# Substitutions in a minibinder against a bacterial BFN domain-containing protein

The target is a bacterial BFN domain-containing protein.

Target sequence: MDSAKQQNEPSELVALTVKQVLDDGNTDTRIVVLKNDDASVTLPIWVGSAEGNAIRLAMERVVTPRPMSHDLIRSFADHLGVRIERVVITDVKGSTYYASVAFASKGVHRTLDARPSDAIALALRADCPIYATQDVLNRRTAVHLDAWINKIDTKNIEPQQA

Starting binder: MSKEEIIEMAYKLLDKLVKKMREEGIPEKIVEKFEKAGREEIERGELSILLFLVGFFGDDEDIETYKKIYKELRQ

The two are predicted to dock like this:
């Protein structure tokens, strides 16, 4: 019997805020740094450059000349009477994070699976809370270390180009 | 800042974050692997490992140092 009790039990939700979006000069990636209130918990999430930019613009409250995709989604939700309630980072597998967007319409509460980058971008625009499950937070370091060890070992096997 | 000064700043930040890895109880063989690969990247002007370490182990000052290194290397 696997840990079905662990998977079926509600994991404690830890509230997070987006603190920074950091650039990687080598690749087309960004890191979104989320932290809890006292910064005792850090959750870094790797995203693409476009996704990172969408989050950074939302953090800075930048109004673009044309609405970005997440602005448009927020506008549709508003016009349809849909309230975006919260975002939860729900799982991590092989350094890939999973998220859900909780919303309500006409008293019915629903969730949608979403990329963490889209969920975070929407949460910032909707001014709703961002959470991660305690389970994600407990596993994040080991999963990322394993992934990066593999990347380092692969570079050591393959010759470097000048 | 000269390129040598920026690289030295990056090495110092890497050393600080490697120390935090040890304080968190990460096995020494893993720490040494990240340290070696991180130094090799920095010599090439690459920051992916440094960014990883900043993201997991960096405090606010480490983040600001990383941002300065990134900015200076991309000028």
């Amino acid at each position: 019997m696997d840990s079905a009790k662990q998977q079926n039990e509600p994991s404690e939700l830890v509230a997070l805020t987006v603190k920074q979006v950091l650039d990687d000069g080598n690749t087309d990636t960004r890191i979104v740094v989320l932290k809890n209130d006292d910064a005792s918990v850090t959750l870094p999430i790797w995203v693409g450059s476009a996704e990172g930019n969408a989050i950074r613009l939302a953090m800075e409250r930048v109004v673009t000349p044309r609405p970005m995709s997440h602005d448009l989604i927020r506008s549709f939700a508003d016009h349809l009477g849909v309230r975006i309630e919260r975002v939860v980072i729900t799982d991590v597998k092989g350094s890939t994070y999973y998220a859900s967007v909780a919303f309500a319409s006409k008293g019915v509460h629903r969730t949608l699976d979403a990329r963490p980058s889209d969920a975070i971008a929407l949460a910032l625009r909707a001014d709703c809370p961002i959470y991660a499950t305690q389970d994600v937070l407990n596993r994040r370091t080991a999963v990322h270390l394993d992934a990066w060890i593999n990347k380092i070992d692969t570079k050591n096997i393959e010759p470097q180009q000048a | 800042m000269s390129k040598e000064e920026i690289i030295e700043m990056a090495y110092k930040l890497l050393d600080k974050l490697v120390k935090k890895m040890r304080e968190e109880g990460i096995p020494e063989k893993i720490v040494e692997k990240f340290e070696k690969a991180g130094r090799e990247e920095i010599e090439r002007g690459e920051l992916s490992i440094l960014l990883f370490l900043v993201g997991f182990f960096g405090d606010d000052e480490d983040i600001e140092t990383y941002k300065k290194i990134y900015k200076e290397l991309r000028q």

All structures and binding effects described here are computed, and none was measured experimentally.

## Binder helices 2 and 3

The first candidate combines L51F and E64D. Binder Leu51 rests against target Leu22, Asp24 and Ile31, while Glu64 grazes target Gln20. The predicted result is poorer binding than for the starting design, which remains the parent. No reliable binding pose emerges. Phenylalanine may be too bulky here, although E64D could also contribute.

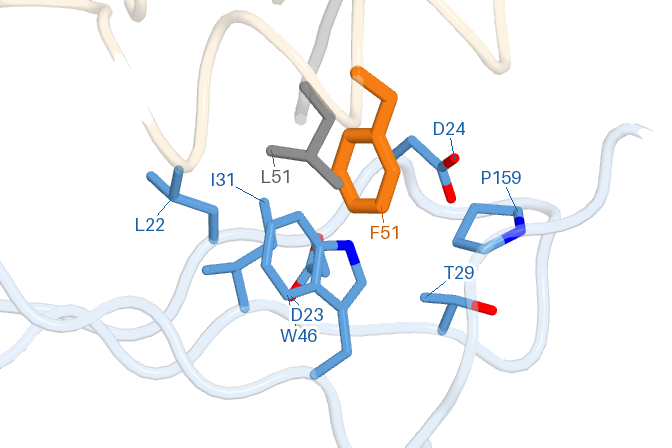
L51F near target Leu22, Asp24 and Ile31, with the old side chain gray, the new one orange and target residues blue. Throughout, dashed lines are the polar contacts of just the one model drawn; the text goes by what most predictions agree on, which may be fewer bonds.

The next candidate carries K33R, A37L and L51E. Binder Lys33 forms a salt bridge with target Asp153 and touches Ile149 and Ile152 on the same helix; Ala37 also meets target Ile152. Predicted binding strength is far lower than for the parent. The model finds no dependable arrangement. One plausible cause is Glu51, which would bring negative charge beside target Asp24 and nonpolar side chains.

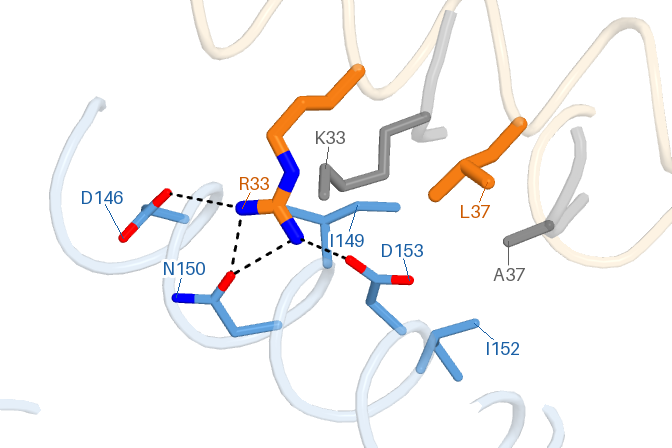
K33R and A37L near target Ile149, Ile152 and Asp153.

F34P and E46S alter binder Phe34, which packs against target Leu145, Trp148, Ile149 and Ile152, and loop residue Glu46, which contacts target Asn26. In this binder, the pair is predicted to reduce binding. The pose is unresolved, but proline would remove a broad hydrophobic contact and probably distort helix 2.

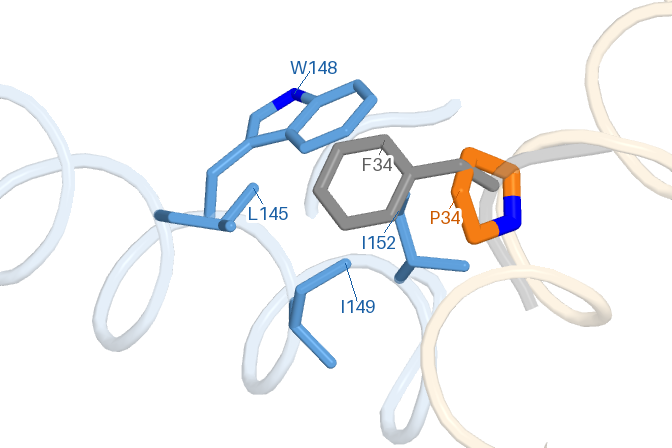
F34P near target Leu145, Trp148, Ile149 and Ile152.

V54K replaces a valine in binder helix 3 that only brushes target Leu22. Put simply, the modelled binder holds the target much less tightly. No trustworthy pose is obtained. Losing so slight a contact hardly explains this; lysine may instead place a charge in nonpolar surroundings or disturb the binder's own packing.

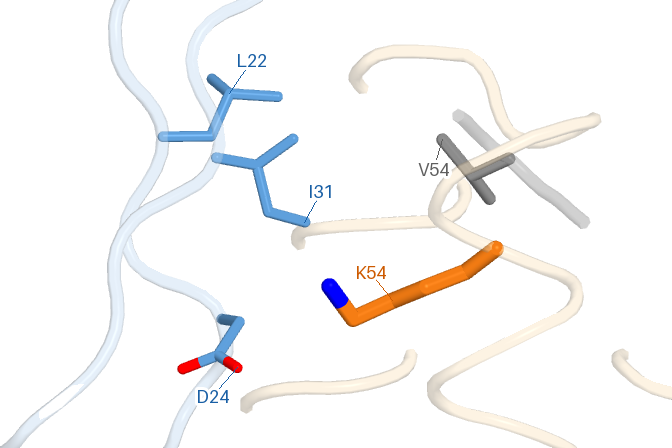
V54K near target Leu22, Asp24 and Ile31.

F34H is paired with F56E. Binder Phe34 lies on the target helix, and Phe56 sits among target Pro44, Trp46, Arg140, Thr141 and His144. The net prediction is much poorer binding. The candidate cannot be placed with confidence, perhaps because both substitutions exchange hydrophobic packing for polar groups that are costly to bury.

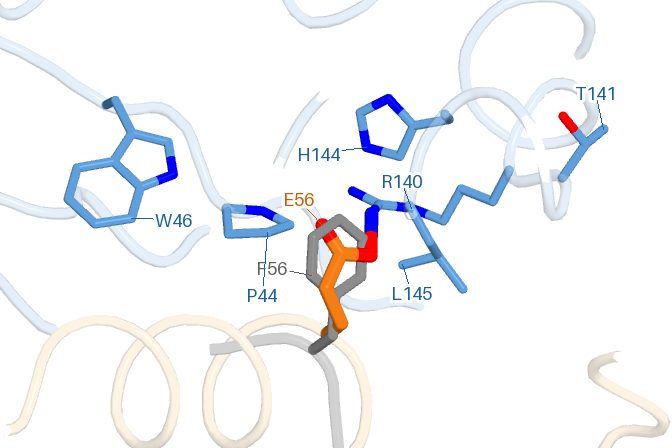
F56E near target Pro44, Trp46, Arg140, Thr141 and His144.

## The edges of the interface

M21I, I26Y and Y66D affect both ends of the site. Binder Ile26, in a loop, packs against target Leu145, which Met21 just reaches; Tyr66 in helix 4 hydrogen-bonds to the backbone of target Asp23. Computed binding strength falls far below the parent's. With no reliable pose, the cause is uncertain, though Asp66 would probably lose that bond and repel the nearby target aspartates.

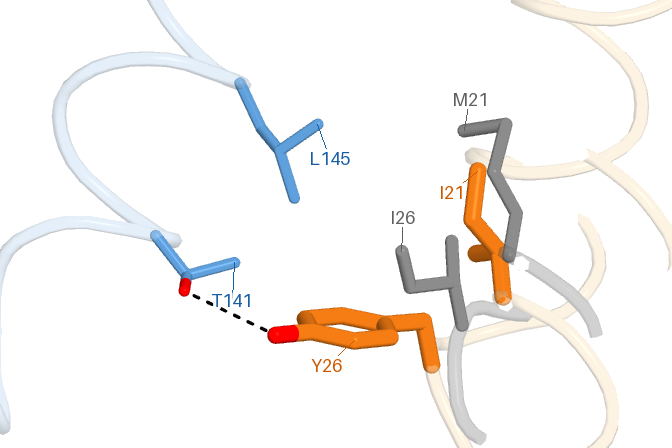
I26Y and M21I near target Thr141 and Leu145.

E46H, G58L and E64V change binder residues that contact target Asn26, graze Lys35 and graze Gln20, respectively. Together they are expected to reduce binding. No convincing pose results, and these modest contacts offer little explanation. The loop at position 58 may depend on glycine's backbone flexibility.

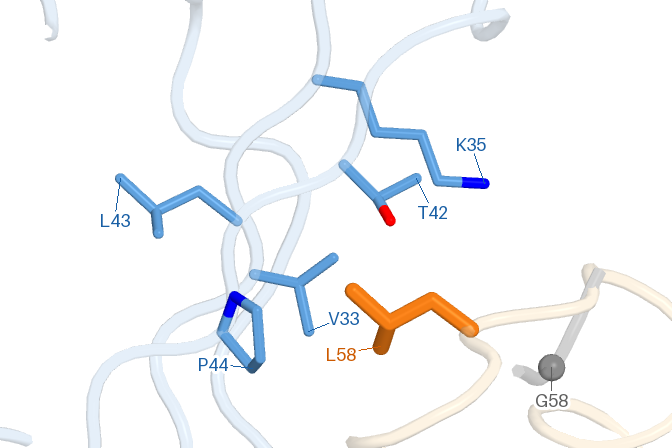
G58L near target Val33, Lys35, Thr42 and Pro44.

## The target helix and neighboring strands

E41Y, I49L and F56M all face the target helix. Binder Glu41 forms a salt bridge with target Lys155, Ile49 touches target Trp148 and Ile152, and Phe56 lies between that helix and target Pro44 and Trp46. The modelled binder grips the target more tightly, and this candidate becomes the parent.

Binder Tyr41 gives up the salt bridge to pack against target Trp148, which Leu49 also touches. Met56 keeps the phenylalanine's partners except target Trp46. Elsewhere, binder Phe57 meets target Thr141, Tyr66 packs against target Asp23, and Gly45 makes a backbone hydrogen bond to target Asn26. Binder Ser48 loses its hydrogen bonds to target Asp24 and Asn26, and Glu46 eases away from the latter. Aromatic packing and a flexible methionine may seat the binder better, but no substitution can be credited alone.

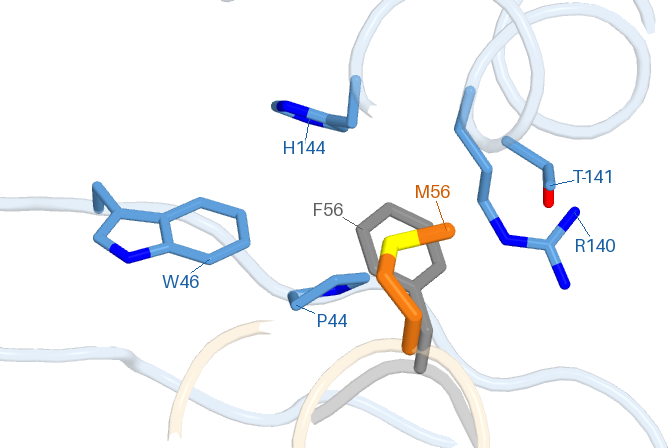
F56M near target Pro44, Trp46, Arg140, Thr141 and His144.

K67Q changes a helix 4 lysine that hydrogen-bonds to target Gln20 and lies against target Leu22. The prediction is essentially unchanged binding, so the parent is kept. Glutamine preserves both interactions, suggesting that the positive charge is dispensable. Nearby, binder Gly58 gains a backbone hydrogen bond to target Lys35 as Asp60 loses its salt bridge there, and Tyr66 stops packing against target Asp23.

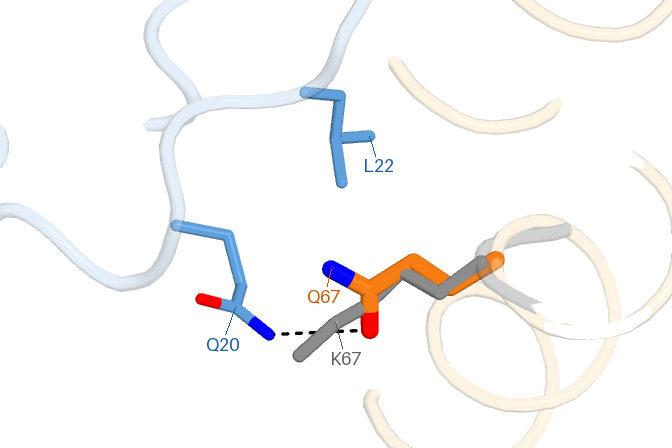
K67Q near target Gln20 and Leu22.

F34Y, M56R and Y66H follow. Binder Phe34 now contacts target Leu145, Trp148 and Ile149, Met56 lies beside target Arg140, and Tyr66 engages target Asp23. Binding is predicted to be far weaker than the parent's. The pose is undetermined. Arg56 could be repelled by target Arg140, and the hydroxyl of Tyr34 may suit its nonpolar surroundings poorly.

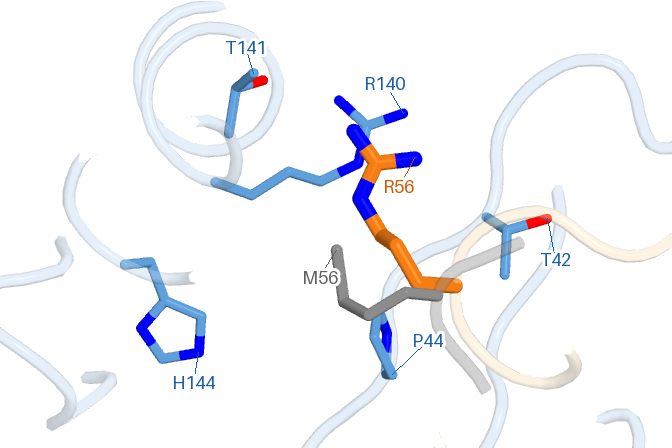
M56R near target Pro44, Arg140, Thr141 and His144.

Another candidate joins M56R with F34H and E46K, altering the same packing residues at 34 and 56 and a glutamate that now only skims target Asn26. In this binder, the combination sharply reduces predicted binding. Again no credible pose is found. Polar groups at 34 and 56 are plausible causes, although their effects cannot be separated from that of Lys46.

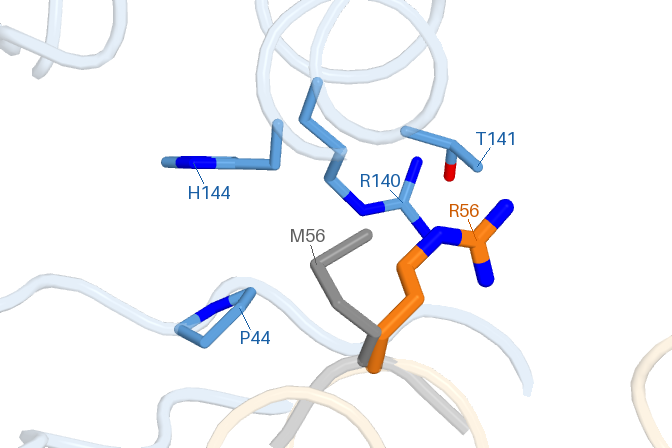
M56R, laid onto the parent's pose, near target Pro44, Arg140, Thr141 and His144.

## Binder helix 3 and its flanks

E46D shortens that loop glutamate, and G55A adds a methyl group where binder helix 3 lightly touches target Ile31, Thr42 and Pro44. In the model, the binder attaches more tightly, and both substitutions enter the parent. Ala55 packs against target Ile31 and Pro44, while Asp46 sits near the like-charged target Asp24 and binder Tyr66 loses its packing on target Asp23. Alanine may fill a small gap and stabilize the helix, making it the likelier contributor, though it is not tested alone.

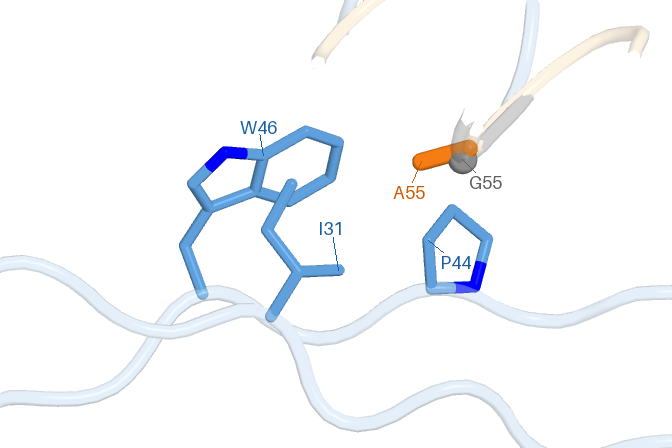
G55A near target Ile31, Pro44 and Trp46.

F34Y, D46Q and A55Y modify binder Phe34 on the target helix, Asp46 beside target Asp24, and Ala55 against target Ile31 and Pro44. The computed outcome is much poorer binding. No dependable pose remains. Tyrosine probably overfills the space at 55, and Tyr34 may add to the penalty.

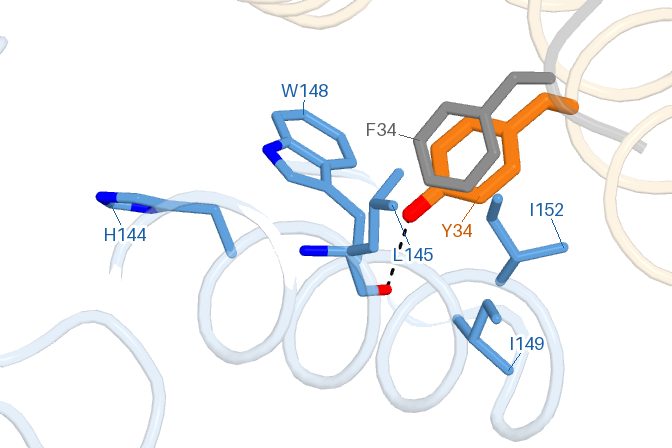
F34Y near target His144, Leu145, Trp148 and Ile149.

L51A trims the binder leucine lying against target Leu22, Asp24 and Ile31. Predicted binding strength is higher than for the parent, which this candidate replaces. Ala51 only grazes target Asp23, Asp24, Gly25 and Ile31; binder Ile63 also leaves target Leu22, and Tyr70 leaves target Gly25. These losses do not explain the gain. A small residue may relieve crowding, consistent with the weaker predictions for candidates carrying phenylalanine or glutamate here.

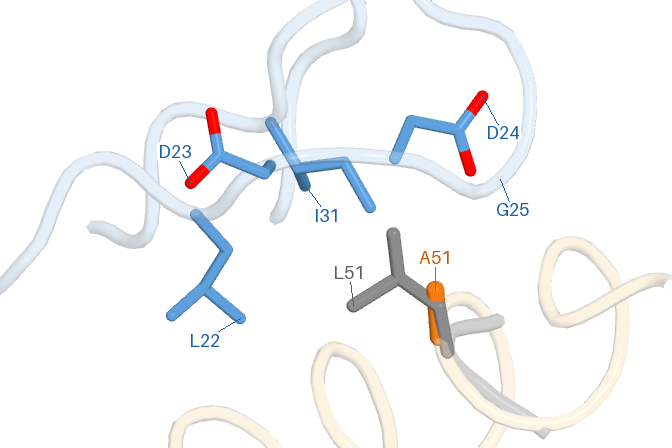
L51A near target Leu22, Asp23, Asp24, Gly25 and Ile31.

Y41E and M56F restore starting residues where binder Tyr41 meets target Trp148 and Met56 meets target Pro44, Arg140, Thr141 and His144. The double reversion is predicted to reduce binding, and the parent stands. Glu41 only skims target Trp148 and Lys155, without recovering its salt bridge. Phe56 regains target Trp46, but binder Phe57 loses target Thr141. This supports Tyr41 and Met56 as a pair, without showing which matters more.

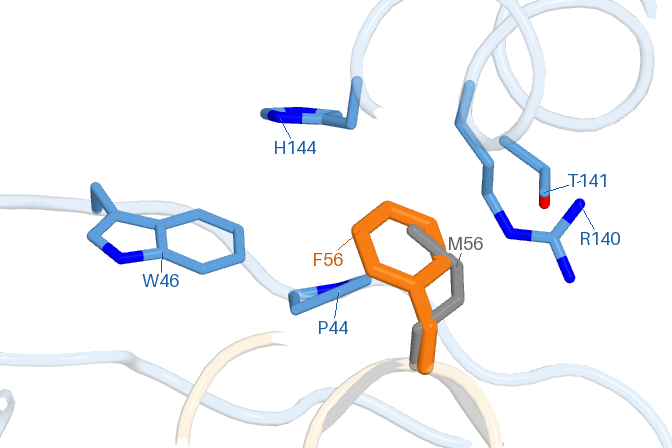
M56F near target Pro44, Trp46, Arg140, Thr141 and His144.

F34Y, F57Y and Y66R change binder residues that respectively pack on the target helix around Trp148, touch target Thr141 and hydrogen-bond to the backbone of target Asp23. The binder is expected to hold the target far less tightly. Tyr34 hydrogen-bonds to the backbone of target His144 and Leu145 but loses Ile149, and Tyr57 merely brushes target His144. Arg66 keeps the backbone bond, while binder Lys67 loses target Gln20 and Leu22. The new hydrogen bonds apparently fail to offset the lost contacts.

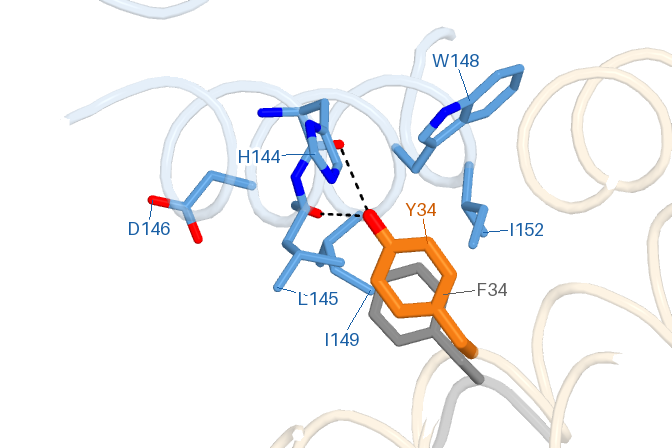
F34Y near target His144, Leu145, Trp148 and Ile149.

## The complex and the target's preferences

The best design carries E41Y, E46D, I49L, L51A, G55A and F56M. Its interface is modelled with confidence, and its predicted binding is far better than that of the starting design.

Final binder: MSKEEIIEMAYKLLDKLVKKMREEGIPEKIVEKFEKAGREYIERGDLSLLAFLVAMFGDDEDIETYKKIYKELRQ

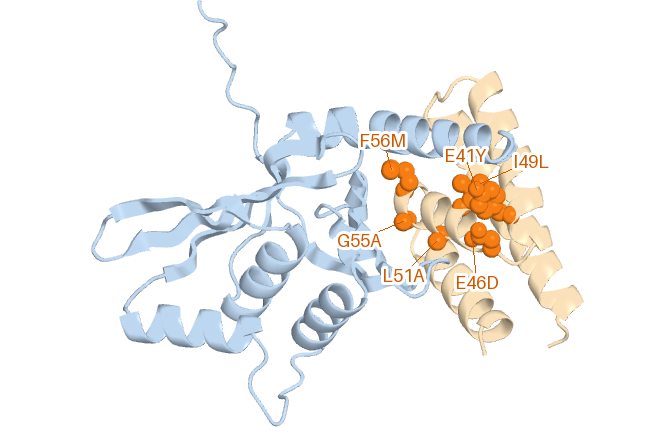
The final complex, with the target pale blue, the binder pale orange and side chains that differ from the start shown as orange spheres.

The predictions favor hydrophobic coverage of the target helix. Binder Phe34, Tyr41, Leu49 and Phe52 surround target Trp148, while Ile26 and Ile30 cover target Leu145 and Ile149. Binder Met56 and Phe57 extend this surface toward target Pro44 and Thr141. Facing target Ile31, small side chains are preferred, with alanine at both 51 and 55.

Polar contacts line the edges. Binder Lys33 and Glu40 pair with target Asp153 and Lys155, Tyr66 bonds to the backbone of target Asp23, and either lysine or glutamine at 67 can hydrogen-bond to target Gln20.

The predictions argue against lysine at binder position 54 and, less directly, against charge at 51 or 56, large aromatics at 51 or 55, and proline, histidine or tyrosine in place of Phe34. Apart from V54K, these cautions come from combined substitutions, so their individual costs remain uncertain.